Side-chain changes in a nanobody directed at a Cohnella activator domain

The target was a protein from Cohnella rhizosphaerae containing a bacterial transcriptional activator domain, and the sequence used may represent only one domain. Its site comprised helices and loops carrying both hydrophobic and charged residues.

Target sequence: MDATWCIDKRERLLVLYLDRSRQYCRYLLKQGDEDGAERKLVELLRRYPLDEGFHELMLGLLERRGDRTGFIQHYHRLSDILEQEFGLQPGDGVKQLYERVLNAGKASG

Starting nanobody: DVQLQESGGGLVQAGGSLRLSCAASGSLRAMAIVGWWRQAPGKEREFVARIGSGGSTTLADSVKGRFTISIDSAENTLALQMNRLKPEDTAVYYCFAIRTTAYWGQGTQVTVSS

Predicted complex (target, then binder):
Amino acid sequence: MDATWCIDKRERLLVLYLDRSRQYCRYLLKQGDEDGAERKLVELLRRYPLDEGFHELMLGLLERRGDRTGFIQHYHRLSDILEQEFGLQPGDGVKQLYERVLNAGKASG
Amino acid sequence: DVQLQESGGGLVQAGGSLRLSCAASGSLRAMAIVGWWRQAPGKEREFVARIGSGGSTTLADSVKGRFTISIDSAENTLALQMNRLKPEDTAVYYCFAIRTTAYWGQGTQVTVSS
Repeated sequence: MDATWCIDKRERLLVLYLDRSRQYCRYLLKQGDEDGAERKLVELLRRYPLDEGFHELMLGLLERRGDRTGFIQHYHRLSDILEQEFGLQPGDGVKQLYERVLNAGKASG
Repeated sequence: DVQLQESGGGLVQAGGSLRLSCAASGSLRAMAIVGWWRQAPGKEREFVARIGSGGSTTLADSVKGRFTISIDSAENTLALQMNRLKPEDTAVYYCFAIRTTAYWGQGTQVTVSS
């Protein structure tokens, strides 16, 4: 076997940590512990500021609370960083949440 | 410092398929964003596809329904499956990954002949 790069143990542990952190946040939200979930997501986003999975969870939390101002500010901070630093738009998961919040109340018609 | 290396480019007839692969020295599953850009001669770079850390994929409108992006966790490779290729898909395709900064491959040429 002509070796490709071997992924070291620290990289594998990081993947596990990130996966478990997302699972834990989802668990807290499912249990209705929104304050606990927010505290954990703030900590995670400080360390992993571009992680769209954590951003989706935070945006979902803000939407559940009806905090439209906080939601829109959070989305635009992410969108601005991605555009300015990398020339990217937010991923479809994040964009779909944003469109839903902007269109809140339009579905009845 | 993450290194990226593309492979799988080549010449293919219109209507054909090609699979690009990108090997990485760091875990792709630990990146915030991984994906593909392309650049045709004399044109600006064009976003093609990406996967975010939550697993959500995003494709450019020009390739939706034809291209699929995926990660092979066992091999730690990022793949771009390109079906029903058109001459306008001719470009150098670049793998990219983002953790705190962006990492780029050197590119692989895809040429679609009519």

Residues were numbered sequentially along each chain, without an antibody numbering scheme. All structures and binding outcomes were computed, and none was measured. Each mutant was compared with the parent sequence, meaning the best design up to that point.

1. R29N, in CDR1, left predicted binding about the same. Asn29 lay against target Val15 as the arginine had, although binder Ser27 no longer packed on target Glu11. The long, charged side chain appeared dispensable in this background, and the parent sequence was retained.

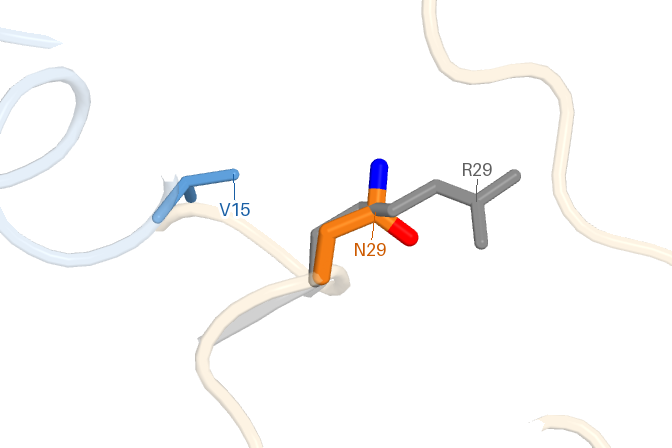
R29N beside target Val15, with the old side chain gray, the new one orange and target residues blue. These views use one predicted model apiece and draw its polar contacts as dashes; a bond that most other predictions lack is treated as absent in the text.

2. The CDR3 mutant I98A/R99S was predicted to bind far more weakly and was set aside. Ala98 still touched target Phe86, but Ser99 could not replace the arginine's salt bridge to target Glu11, and binder Ala30 lost target Leu14. Either the missing charge or the reduced hydrophobic bulk could have been responsible.

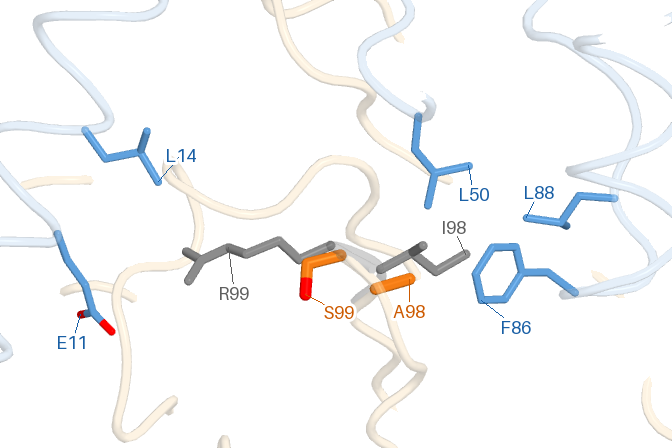
I98A and R99S with target Glu11, Leu50 and Phe86.

3. A30Y, in CDR1, weakened predicted binding and was not kept. Alanine had rested on target Leu14, whereas tyrosine packed on target Glu11, Arg12 and Val15 and hydrogen-bonded to the backbone of the first two. These contacts apparently did not compensate for leaving Leu14, where a small side chain may have fitted better.

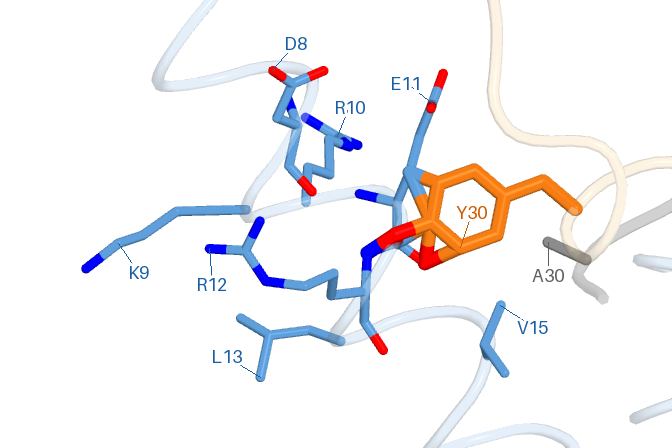
A30Y with target Glu11, Arg12 and Val15.

4. With T58Y, in CDR2, the nanobody was predicted to bind more tightly. Threonine had packed on target Asp92 and hydrogen-bonded to its backbone; tyrosine instead lay against target Gln89 and Lys95, whose long side chains can suit a flat ring. Binder Ser56 took up a backbone hydrogen bond with Asp92, and binder Ile33 reached target Leu82. This mutant became the parent sequence.

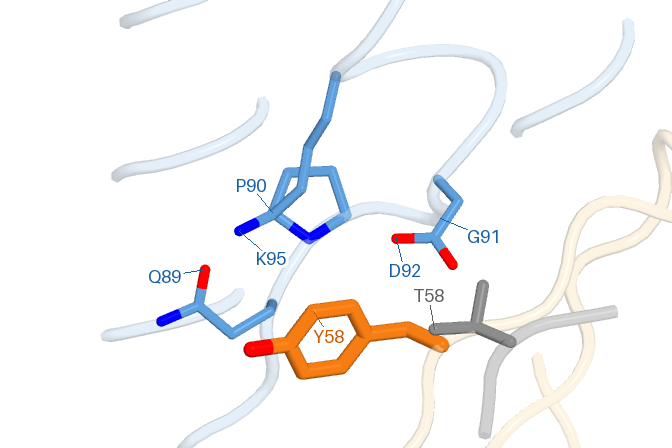
T58Y with target Gln89, Asp92 and Lys95.

5. Combining A30M in CDR1 with F96I in CDR3 made binding much less likely, by the model. Met30 met target Glu11 instead of Leu14, Ile96 lost the phenylalanine's contact with target Leu88, and the nanobody shifted on the site. The two effects could not be separated, and neither change was retained.

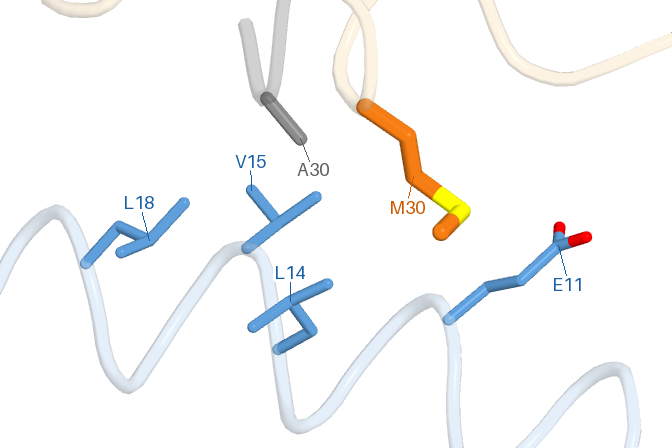
A30M with target Glu11, Leu14 and Val15.

6. Predicted binding was far weaker for I33T in CDR1 paired with I98A, and the parent sequence stood. Ile33 had covered target Leu82 and Leu88, but threonine touched only target Phe86, which Ala98 also contacted. Binder Ser56 lost its hydrogen bonds. Shrinking both isoleucines probably left this hydrophobic patch poorly filled.

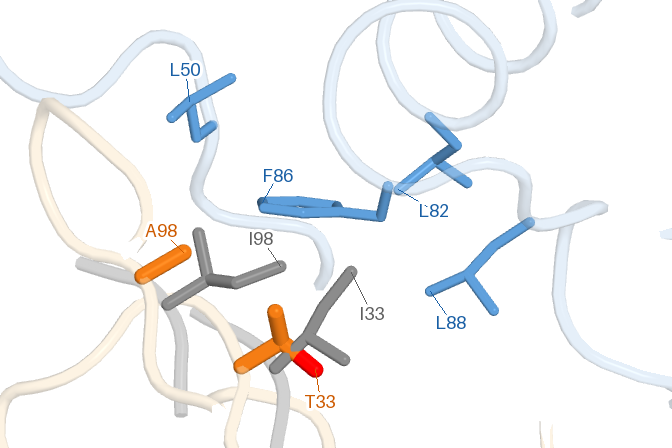
I33T and I98A with target Leu82, Phe86 and Leu88.

7. G26P in CDR1, together with Y58V, gave weaker predicted binding and was dropped. Proline packed on target Glu11, which glycine had only grazed, but binder Ser27 lost its backbone hydrogen bond to that residue. Val58 contacted target Gly91 in place of Gln89 and Lys95. Either a stiffened loop or the missing ring might have explained the result.

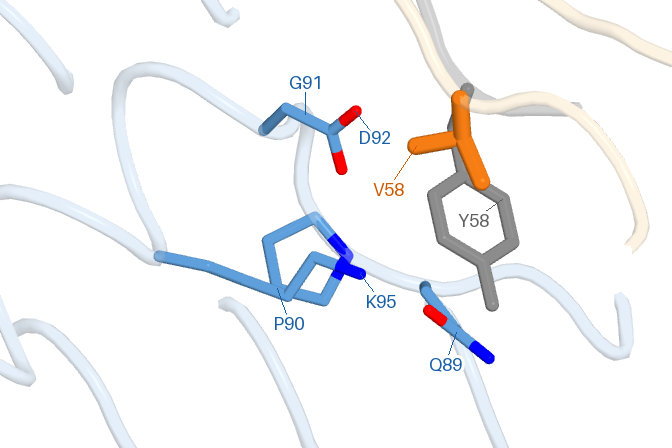
Y58V with target Gln89, Gly91 and Lys95.

8. G26K in CDR1 and S53A in CDR2 together strengthened predicted binding. Lys26 packed on target Glu11, placing a positive charge near the acid. Ala53 gave up the serine's hydrogen bonds to target Asp51 and the Glu52 backbone, but packed on Asp51 and made a backbone-to-backbone bond with target Gly53. Framework Gln3 also gained a hydrogen bond to target Trp5. Neither change could be credited alone, and both entered the parent sequence.

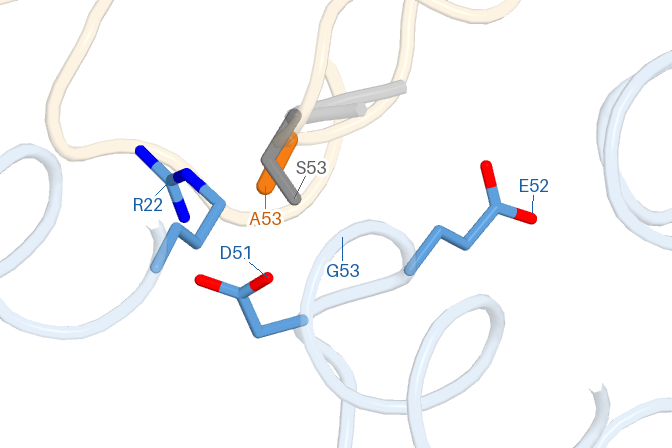
S53A with target Asp51, Glu52 and Gly53.

9. T57Y, in CDR2, made little difference to predicted binding and was not adopted. Both threonine and tyrosine bonded to target Asp92 from backbone to backbone, which probably explained the tolerance. Added contacts nearby, including a hydrogen bond from binder Tyr58 to target Gln89, brought no evident benefit.

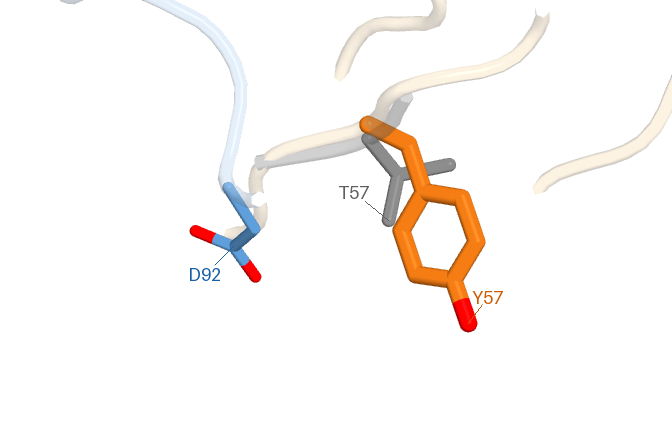
T57Y beside target Asp92.

10. The CDR2 pair G52A/T57I was less likely to bind, by the model, and was discarded. Ala52 packed on target Glu52, which glycine had scarcely reached, and Ile57 preserved the backbone bond to target Asp92. Binder Tyr58 gained a hydrogen bond to target Gln89 but lost target Lys95. These modest differences did not clearly explain the outcome.

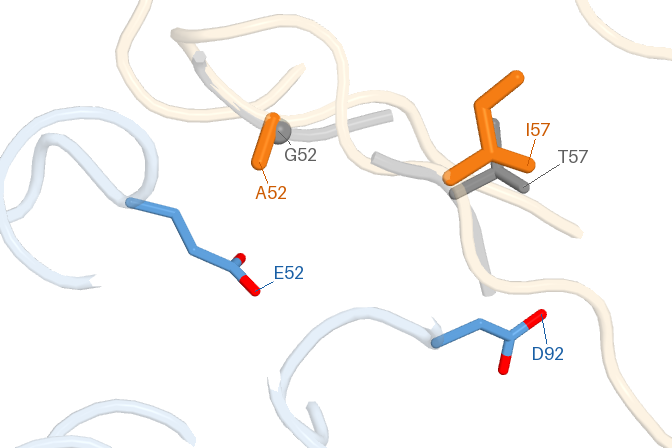
G52A and T57I with target Glu52 and Asp92.

11. When A30M was combined with G54D in CDR2, predicted binding became much weaker, so neither was kept. Met30 touched target Glu11 as well as Leu14, and Asp54 packed on target Arg22 and Gly53, which glycine had only brushed. Binder Lys26 gained a salt bridge to Glu11, but binder Ala53 lost both its contacts. Added bulk at either position may have unseated the loops.

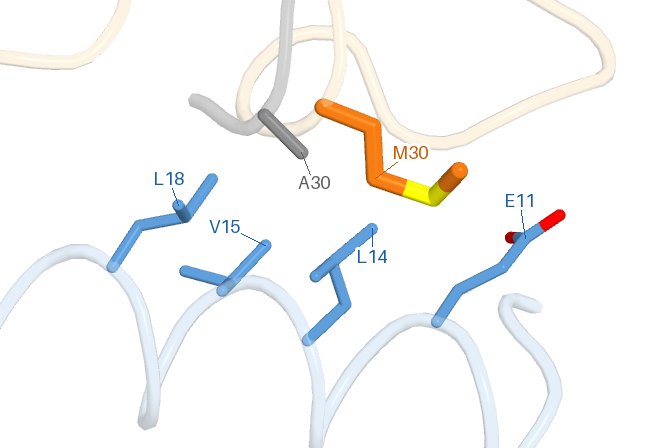
A30M with target Glu11, Leu14 and Leu18.

12. I98W was predicted to bind far more weakly and was not carried forward. Tryptophan kept the contact with target Phe86 and extended to target Leu50, while binder Ser56 lost its hydrogen bonds and framework Gln5 left target Trp5. Such distant losses suggested that the large ring disturbed the seating of the whole nanobody.

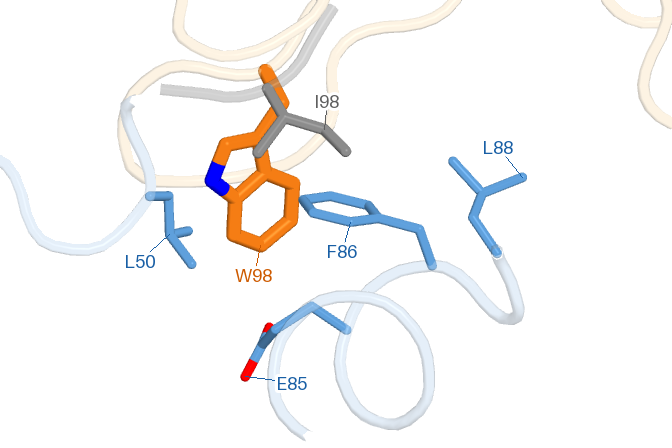
I98W with target Leu50, Phe86 and Leu88.

13. For S27G in CDR1 with R99N, predicted binding fell sharply, and the parent sequence was unchanged. Both positions lost target Glu11: Gly27 lacked the serine's packing and backbone hydrogen bond, and Asn99 could form no salt bridge. Framework Gln3 and Gln5 also left target Trp5, suggesting that this side of the interface had loosened.

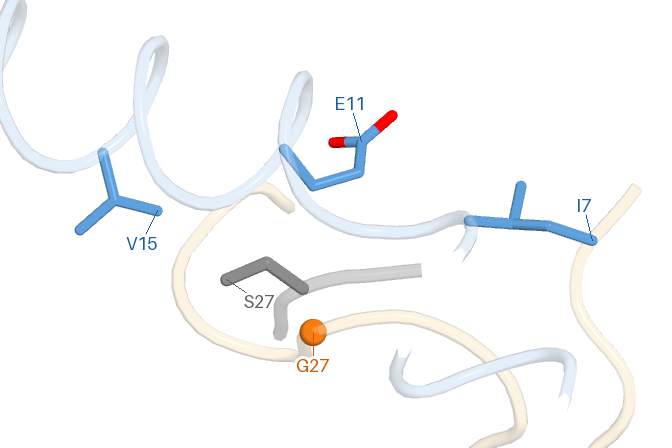
S27G with target Ile7, Glu11 and Val15.

14. G54K made binding much less likely, by the model, and was rejected. Lysine packed on target Gly53 but brought its charge close to target Arg26. Repulsion may have contributed, yet binder Ala53 lost the same contacts as in the mutant with the oppositely charged Asp54. This pointed to a need for glycine's small size or flexibility.

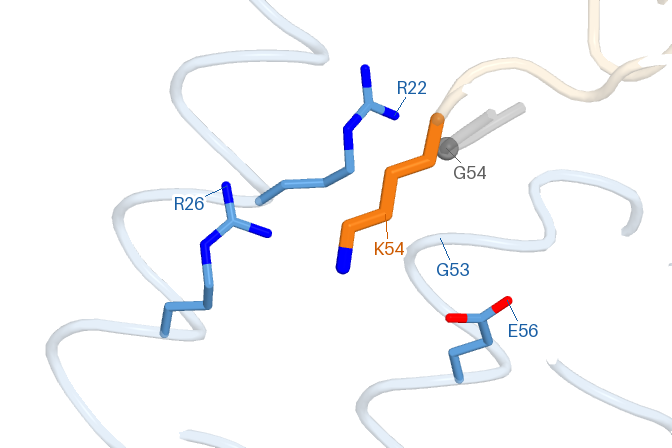
G54K with target Arg22, Arg26 and Gly53.

15. Y58F with F96D was predicted to bind about as tightly as the parent sequence, which was retained. Phe58 preserved the packing on target Gln89 and Lys95, implying that the ring mattered more than the hydroxyl. Asp96 lost target Leu88 without an obvious penalty, which cast suspicion on A30M in mutant 5.

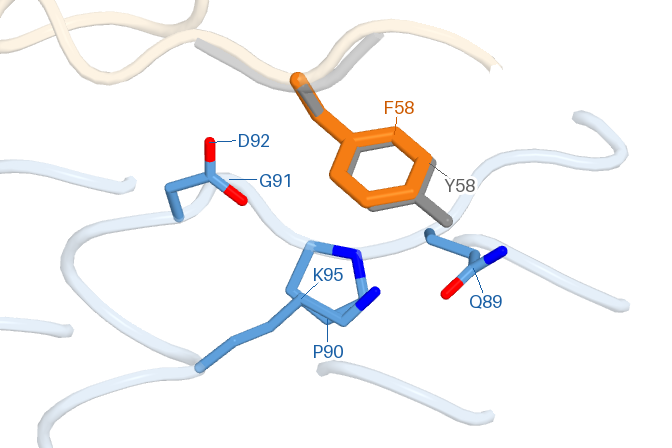
Y58F with target Gln89 and Lys95.

16. R99Y lowered the likelihood of binding, by the model, and was not kept. Tyrosine gave up the salt bridge to target Glu11 and made only glancing contact with target Leu14 and Leu50. As a single change, it supported the inference that the lost arginine had also hurt mutants 2 and 13.

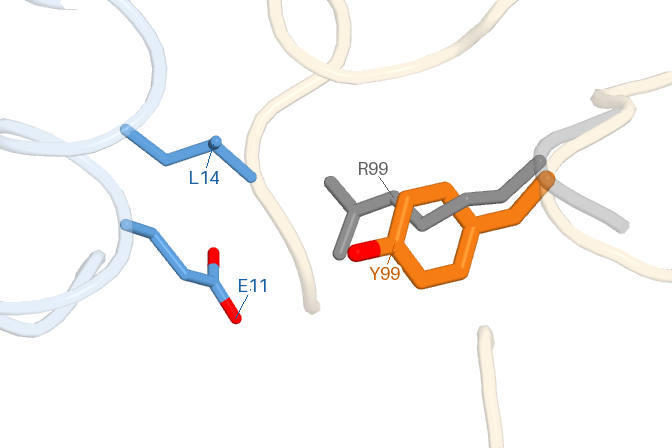
R99Y with target Glu11 and Leu14.

The best design was mutant 8, carrying G26K, S53A and T58Y. It was predicted to bind far more tightly than the starting nanobody, and its interface was modelled with confidence.

Final sequence: DVQLQESGGGLVQAGGSLRLSCAASKSLRAMAIVGWWRQAPGKEREFVARIGAGGSTYLADSVKGRFTISIDSAENTLALQMNRLKPEDTAVYYCFAIRTTAYWGQGTQVTVSS

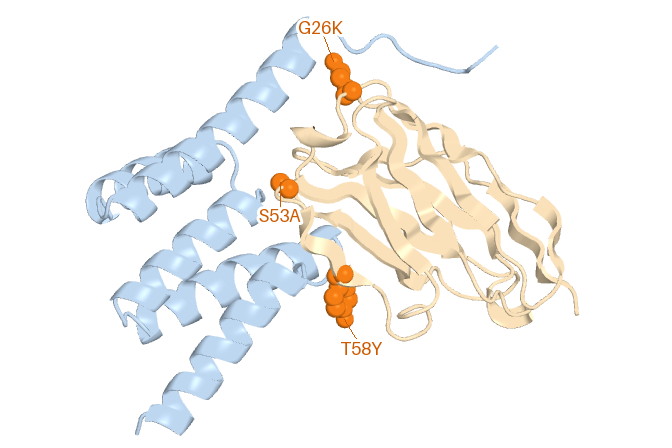
The whole final complex, with the target pale blue, the binder pale orange and side chains that differ from the start as orange spheres.

The predictions favored a binder that engaged target Glu11 through Arg99 and the Ser27 backbone, and covered target Leu82, Phe86 and Leu88 with medium-sized hydrophobic side chains, here Ile33 and Ile98. They also favored an aromatic ring at binder position 58 against target Gln89 and Lys95, and Lys26 and Ala53 as a pair. Around these, binder Arg50 formed a salt bridge with target Glu52, and the framework rested on target Trp5, although neither was tested directly. Binder positions 29, 57 and 96 each tolerated at least one substitution.

The changes to avoid, by the model, were enlarging binder Ala30 or Gly54, placing tryptophan at 98, shrinking both isoleucines and removing the positive charge at 99. Against this target, extra contacts from a larger side chain often came with weaker predicted binding when existing contacts were displaced.